Ranking nanobody variants against a Pasteurellaceae VOC family protein

The starting design is a nanobody modelled across loops, strands and helices of its target, a VOC family protein from Pasteurellaceae. Every structure and verdict here is a computed view of the interface, not a laboratory measurement.

Target sequence: MTNLTQAHPLFADQTALQLQFSGFERQILQLAQVIGFTLADLMIDHAAIRVNSAAQGRIWLEALLKCGRILSDNIVNGRPIYLLLLDQPLLLAGQAVSIVELPMPKKKHYPQEGWEHIEIVFPFLAKESPNEWLERVIRQFSLNKNRLLEVKVDEPKVKGERLCNISVAIRLINNTQNNACIKLHPHHIIDVVQSERQ

Starting nanobody: QLQLVESGGGLVQAGGSLRLSCTASGSVYYQGWFRQGPGKEREFVAYILVRSGFEYYADSVKGRFTISRDNAKNTLYLQMNSLKSEDTAVYYCAALGVTKGFPKVWGKGTRVTVSS

Folding the sequences together gives this model.
Amino acid sequence: MTNLTQAHPLFADQTALQLQFSGFERQILQLAQVIGFTLADLMIDHAAIRVNSAAQGRIWLEALLKCGRILSDNIVNGRPIYLLLLDQPLLLAGQAVSIVELPMPKKKHYPQEGWEHIEIVFPFLAKESPNEWLERVIRQFSLNKNRLLEVKVDEPKVKGERLCNISVAIRLINNTQNNACIKLHPHHIIDVVQSERQ
Amino acid sequence: QLQLVESGGGLVQAGGSLRLSCTASGSVYYQGWFRQGPGKEREFVAYILVRSGFEYYADSVKGRFTISRDNAKNTLYLQMNSLKSEDTAVYYCAALGVTKGFPKVWGKGTRVTVSS
Repeated sequence: MTNLTQAHPLFADQTALQLQFSGFERQILQLAQVIGFTLADLMIDHAAIRVNSAAQGRIWLEALLKCGRILSDNIVNGRPIYLLLLDQPLLLAGQAVSIVELPMPKKKHYPQEGWEHIEIVFPFLAKESPNEWLERVIRQFSLNKNRLLEVKVDEPKVKGERLCNISVAIRLINNTQNNACIKLHPHHIIDVVQSERQ
Repeated sequence: QLQLVESGGGLVQAGGSLRLSCTASGSVYYQGWFRQGPGKEREFVAYILVRSGFEYYADSVKGRFTISRDNAKNTLYLQMNSLKSEDTAVYYCAALGVTKGFPKVWGKGTRVTVSS
């Protein structure tokens, strides 16, 4: 049951925080069902928190630092994106999730603050290009045929030592009750961060 | 089809050591160890990312267990030191294969019994 997994130090025994995380988990499970995912068969490499203000960002960062440490604080579009490694993993959809991403706010306003998305590793096949990967993701999950889904693609340009981590972001189209997102990307976020150290 | 074969389980006295092995039949992106004790749900023990060598451990085993790989042999190891009775479990290897990337694959497990 989710109650045993909700004792995580991040929640500090606060029922409201536990319920928010459980609500997020239900949103992710609902979205996964609509996509046709079996999440147990997939590798979640991190969960992400969205904030629309620096004050909320600092509150989350302080809470995360009490039960984890910063792996990365790279500046992207003028603000840090924190990547935190938890001392104990979160249990999300039956999986141990050890990493939380906390992007500090930018000009864009997000409709769902707090827990907002998970990211799943869907690796490149041998010699697969980013465009071929994208086509395989779309075909594997019939994303172009599912009228309930909104799909966005981000194709970052990788130079030098950085890995190409193209992503596909999936959410329910026009659903005010579930604004959560599932993203697919080919490389584990740790591998991406460590490639930047070269 | 990616297959995982665990070995190295057995009976050991508390405070002793044991090394588990998991050989993969094909290239893997991620490998990890999980365990299921008597009357308990399967729990995470440790994982390793093959590309970076990044290792992550459950708090209950941190400092006592070491995960590692021999890439030439395509074999994952779990060195278990200072074993306790609560480490008694069936230990499972899991992997995410490179050639398919989906789904995760599990081994059949190897039993570890720690006696006092």

Numbering runs sequentially along each chain, without an antibody scheme. The binder's Leu49, Phe54 and Tyr56 cover a patch around target Leu85 and Ile190, while its Tyr29, Arg51 and Ser52 gather at target Asp191. Binder Tyr30 and Leu96 rest on target Met43, and binder residues 102 to 104 run along target Asp41. Each candidate swaps binder residues in the baseline, the best design so far.

True or false: relative to the start, p.Val98Ala + p.Lys100Thr would favor binding? True, as predicted, and both swaps enter the baseline. Val98 grazes target Phe124 and Leu125, whereas alanine grazes only Phe124. Either residue at 100 brushes target Leu125 and Arg136. Removing a positive charge near that arginine may help, but these faint contacts explain little, and neither swap is tested alone.

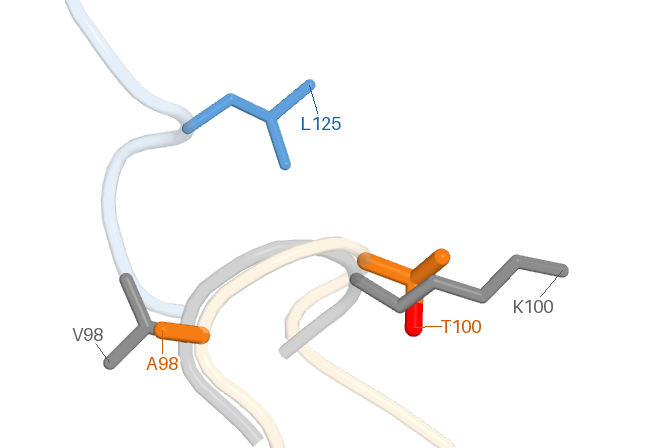
The p.Val98Ala + p.Lys100Thr swaps near target Leu125, with old side chains gray, new ones orange and target residues blue. In every panel, a dashed line is a polar contact in that particular model; the description keeps to bonds found in a majority of the models.

What is the call on p.Tyr56His: keep, cut, or indifferent? Cut; predicted binding worsens. Tyrosine lies against target Leu85, Pro89 and Ser98 and hydrogen-bonds to the Leu86 backbone. Histidine bonds instead to Ser98 and the Ala96 backbone, while binder Tyr47 moves its hydrogen bond from target Ser98 to His188. The new bonds apparently cannot replace the larger ring's reach.

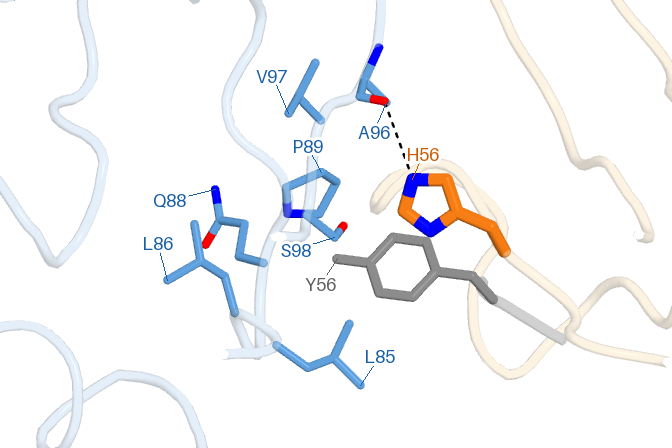
The p.Tyr56His swap with target Leu85, Leu86, Pro89, Ala96 and Ser98.

Is p.Tyr47Gly + p.Phe54Ser an upgrade or a downgrade? A large downgrade in predicted binding. In the baseline, Tyr47 hydrogen-bonds to target Ser98, and Phe54 covers target Leu85 and Ile190. The candidate cannot be placed reliably, so its contacts are unknown. Losing both rings probably removes important surface, though their shares cannot be separated.

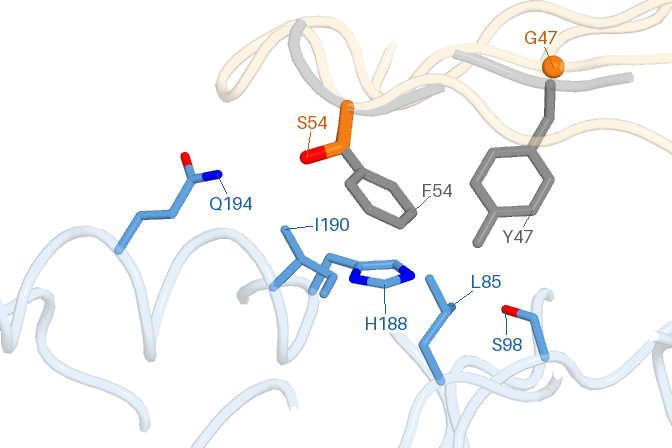
The p.Tyr47Gly + p.Phe54Ser swaps on the baseline's pose, with target Leu85, Ser98 and Ile190.

A quick check on p.Tyr47Arg: gain, loss, or wash? A large predicted loss, with no dependable binding pose. Arginine can donate hydrogen bonds, as tyrosine can to target Ser98, but it is flexible and charged. Together with the glycine candidate, this suggests that the site prefers a neutral aromatic residue.

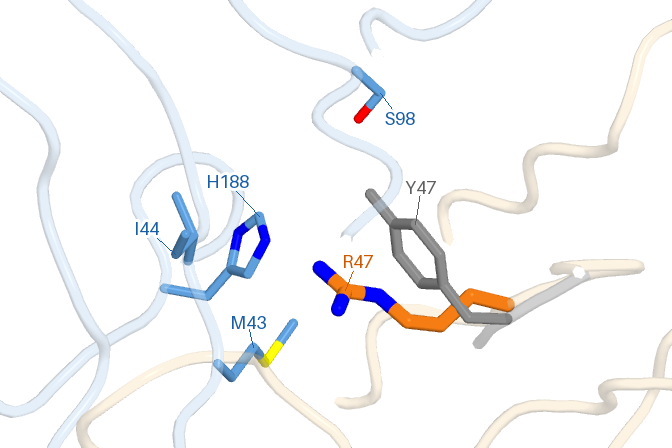
The p.Tyr47Arg swap on the baseline's pose, with target Met43, Ser98 and His188.

Would p.Tyr30Ile disrupt binding? No, it enhances predicted binding and joins the baseline. Isoleucine keeps tyrosine's contact with target Met43 and adds His188, while binder Leu96 shifts from target Met43 to Val121. A compact, branched hydrophobic side chain seems to fit this space better than a long ring.

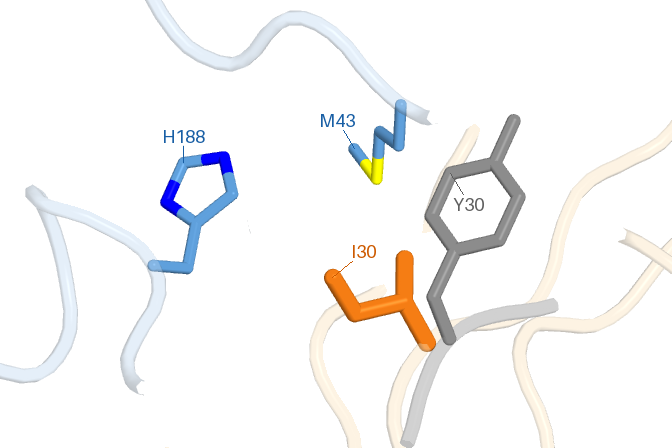
The p.Tyr30Ile swap with target Met43 and His188.

True or false: p.Tyr29Trp would favor binding? False; it is predicted to disfavor binding strongly. In the current baseline, Tyr29 sits against target Val121 and Pro123 and hydrogen-bonds to His187. With tryptophan, the binder's placement becomes uncertain. The bulkier ring may not fit, and it lacks tyrosine's hydroxyl.

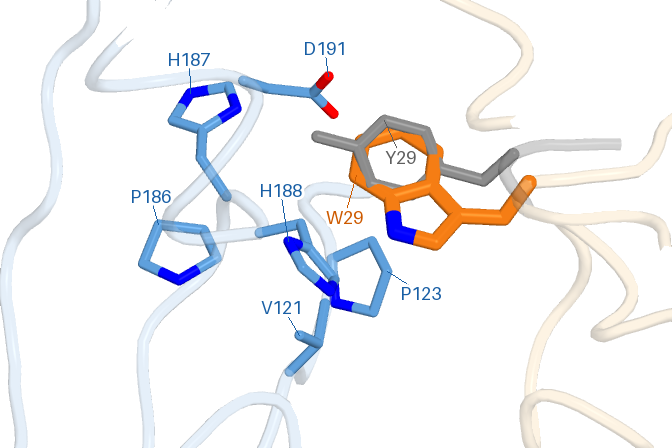
The p.Tyr29Trp swap with target Val121, Pro123 and His187.

Keep, cut, or indifferent on p.Gly97Ser + p.Lys104Leu? Cut; modelled binding worsens. Neither residue at 97 holds a steady target contact, and Leu104 retains lysine's packing and backbone hydrogen bond with target Asp41. The contacts therefore leave the drop unexplained. Losing a positive charge beside the aspartate, or glycine's flexibility, could contribute.

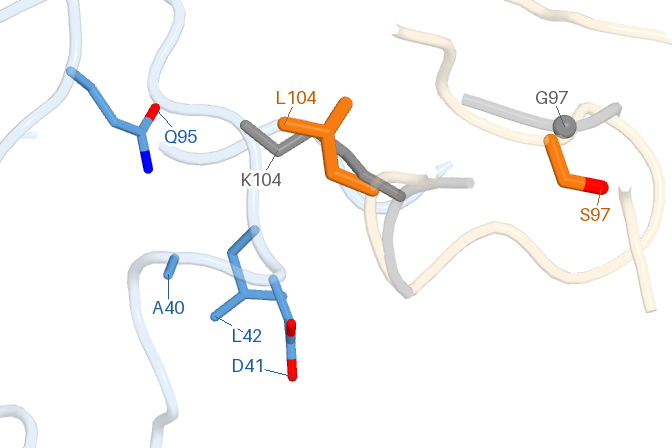
The p.Gly97Ser + p.Lys104Leu swaps with target Ala40, Asp41 and Leu42.

Is p.Lys104Phe an upgrade or a downgrade? A steep downgrade in predicted binding. The ring keeps the contacts with target Asp41 and adds Leu42 and Met43, but binder Ile30 loses target His188. Extra hydrophobic packing apparently does not compensate for that shift or for the missing charge near Asp41.

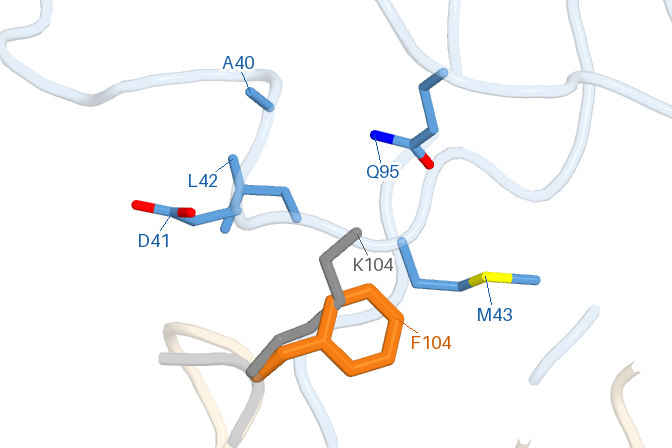
The p.Lys104Phe swap with target Asp41, Leu42 and Met43.

Gain, loss, or wash for p.Arg51Asn + p.Lys104Ala? A heavy computed loss. Arg51 leans on target Leu163 and Asp191, whereas the shorter asparagine scarcely reaches Asp191. Ala104 keeps the backbone bond to target Asp41 but gives up the packing. Each swap removes a positive charge beside an aspartate, so either or both may be responsible.

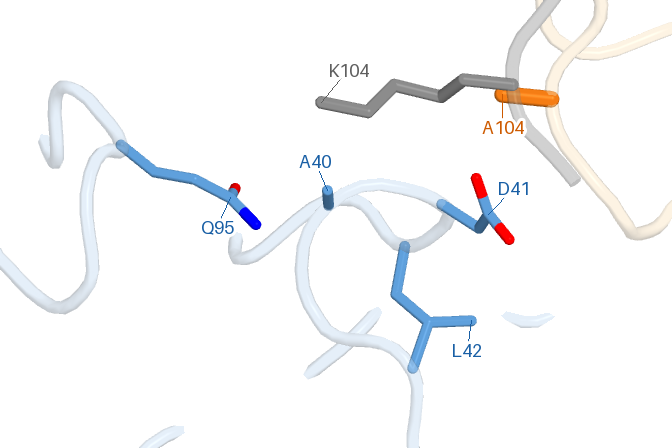
The p.Lys104Ala swap with target Ala40, Asp41 and Leu42.

Would p.Leu96Asp + p.Phe102Ile disrupt binding? Yes, severely, in the prediction. Position 96 trades target Val121 and Pro123 for Met43. Phe102 nestles against target Leu42, Phe122 and Gln140, while isoleucine merely skims Asp41. Binder Lys104 also loses its backbone bond to target Asp41. A charge on hydrophobic surface and a missing ring are both plausible causes.

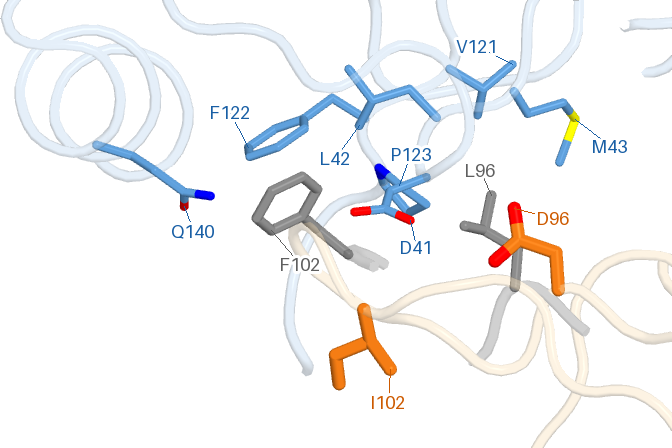
The p.Leu96Asp + p.Phe102Ile swaps with target Leu42, Met43, Val121 and Phe122.

True or false: p.Phe54Val would favor binding? False; predicted binding falls sharply, and no trustworthy pose emerges. Valine is hydrophobic but probably too short to span target Leu85 and Ile190 as phenylalanine does. That reading also fits the earlier candidate with serine here.

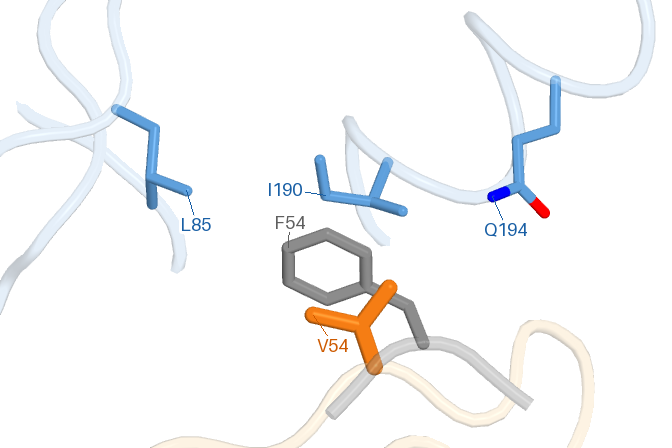
The p.Phe54Val swap with target Leu85, Ile190 and Gln194.

What is the call on p.Pro103Arg: keep, cut, or indifferent? Keep; predicted binding improves, making this the baseline. Both residues lie against target Asp41, but arginine offers a complementary charge, and removing proline may let the loop resettle. Binder Ile30, Leu96 and Ala98 gain contacts with target Val121, Met43 and Ala126, respectively, while binder Tyr29 leaves Val121.

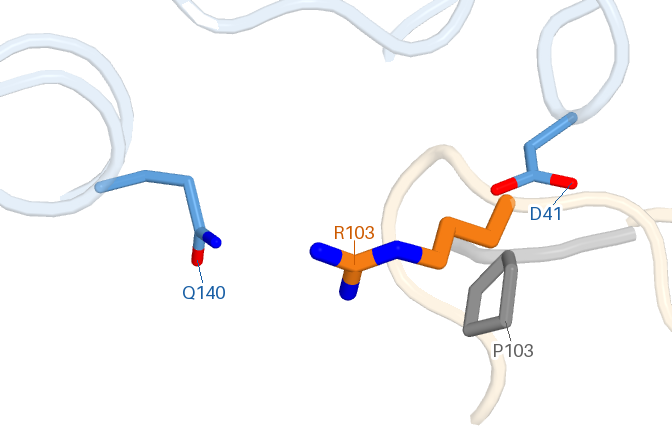
The p.Pro103Arg swap with target Asp41 and Gln140.

Is p.Leu49Lys an upgrade or a downgrade? A major predicted downgrade, leaving the pose unresolved. Leu49 presses against target His188 and Ile190. Lysine would probably bury a charge there, a cost that nearby target Asp191 does not appear to repay.

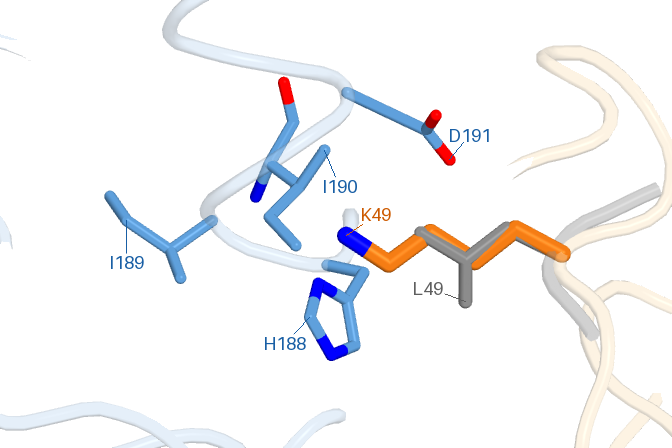
The p.Leu49Lys swap on the baseline's pose, with target His188, Ile190 and Asp191.

A quick check on p.Leu49Asp + p.Tyr56Trp: gain, loss, or wash? A large predicted loss, with no reliable placement. Aspartate brings charge to leucine's seat on target His188 and Ile190, and tryptophan lacks the hydroxyl that tyrosine offers the target's Leu86 backbone. Position 49 may dislike either charge, but this pair does not isolate that effect.

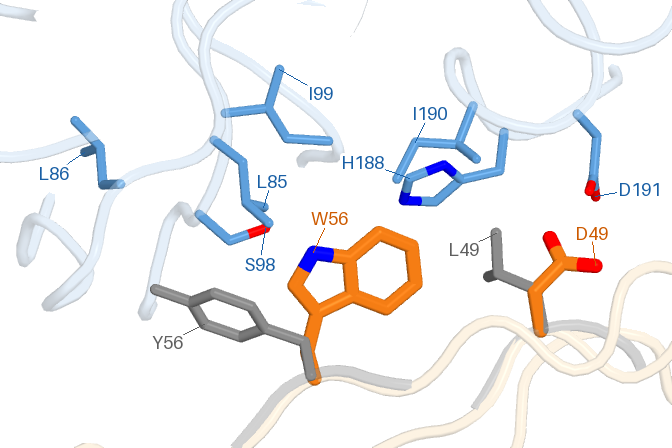
The p.Leu49Asp + p.Tyr56Trp swaps on the baseline's pose, with target Leu85, Leu86, His188 and Ile190.

Would p.Ser52Tyr disrupt binding? Yes, modelled binding is badly disrupted, and the new contacts cannot be trusted. Serine hydrogen-bonds to target Asp191. Tyrosine also has a hydroxyl, but carries it much farther out, on a ring that probably crowds the site.

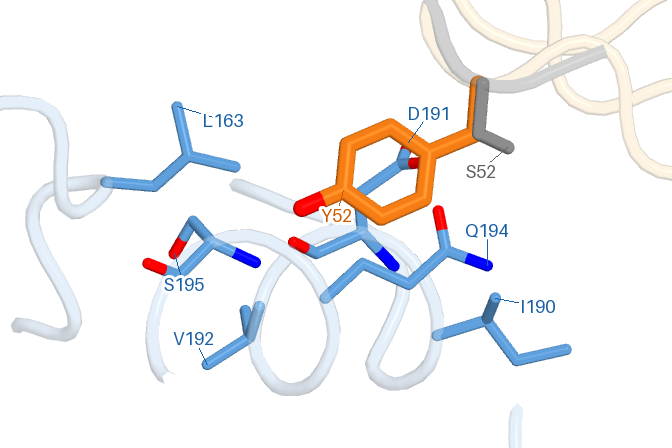
The p.Ser52Tyr swap on the baseline's pose, with target Asp191, Gln194 and Ser195.

True or false: p.Gly97Lys + p.Gly101Glu would favor binding? False; expected binding is far worse. Both glycines lightly touch target Pro123, and Gly101 also brushes Leu125 and Arg136. Neither replacement finds a steady partner, and binder Ile30 and Ala98 lose target Val121 and Ala126, respectively. A change in loop shape could be the cause.

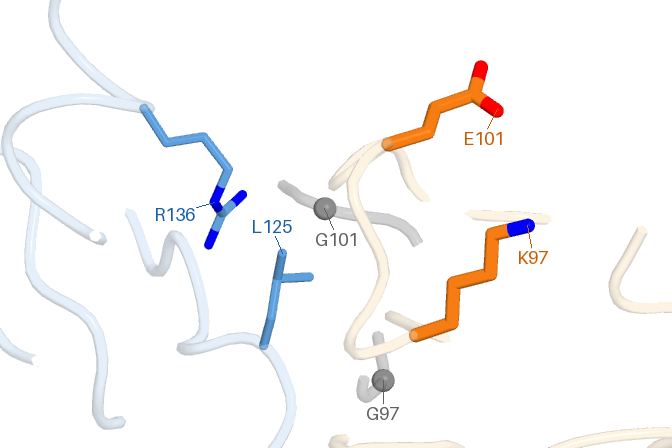
The p.Gly97Lys + p.Gly101Glu swaps with target Leu125 and Arg136.

Keep, cut, or indifferent on p.Gly101Arg? Indifferent; predicted binding is about flat, and the baseline stands. Of glycine's glancing contacts, arginine retains only target Pro123, and binder Ala98 loses target Ala126. Glycine thus seems dispensable at 101, so the previous drop may reflect Lys97, glutamate's negative charge, or their combination.

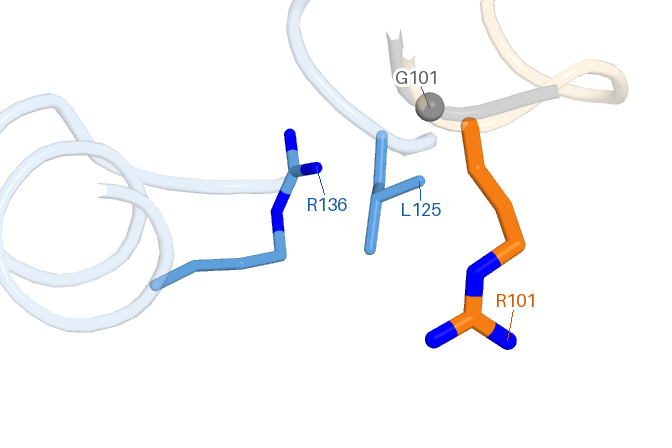
The p.Gly101Arg swap with target Leu125 and Arg136.

The best design overall carries p.Tyr30Ile + p.Val98Ala + p.Lys100Thr + p.Pro103Arg. Its interface is confidently modelled, and its predicted binding is far better than the start's.

Final sequence: QLQLVESGGGLVQAGGSLRLSCTASGSVYIQGWFRQGPGKEREFVAYILVRSGFEYYADSVKGRFTISRDNAKNTLYLQMNSLKSEDTAVYYCAALGATTGFRKVWGKGTRVTVSS

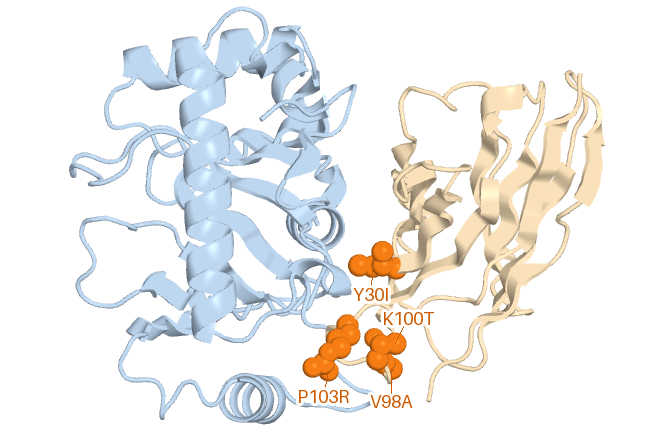
The final complex, with the target pale blue, the binder pale orange and side chains that differ from the start as orange spheres.

The predictions favor closely fitted, uncharged side chains over this target's hydrophobic surface. Binder Leu49, Phe54 and Tyr56 cover the patch around target Leu85 and Ile190, with binder Tyr47 bonding to target Ser98. Binder Ile30 and Leu96 supply aliphatic packing at target Met43 and Val121, while binder Tyr29 and Phe102 set rings against target Pro123 and Phe122, respectively.

At the target's aspartates, the predictions favor positive or small polar partners: binder Arg51 and Ser52 for Asp191, and binder Arg103 and Lys104 for Asp41. The evidence for binder positions 51, 96 and 102 comes only from paired swaps, as does that for small residues at 97, 98 and 100. The changes to avoid in the binder are charge at 47 or 49, smaller side chains at 54 or 56, extra bulk at 29 or 52, and a hydrophobic replacement for Lys104.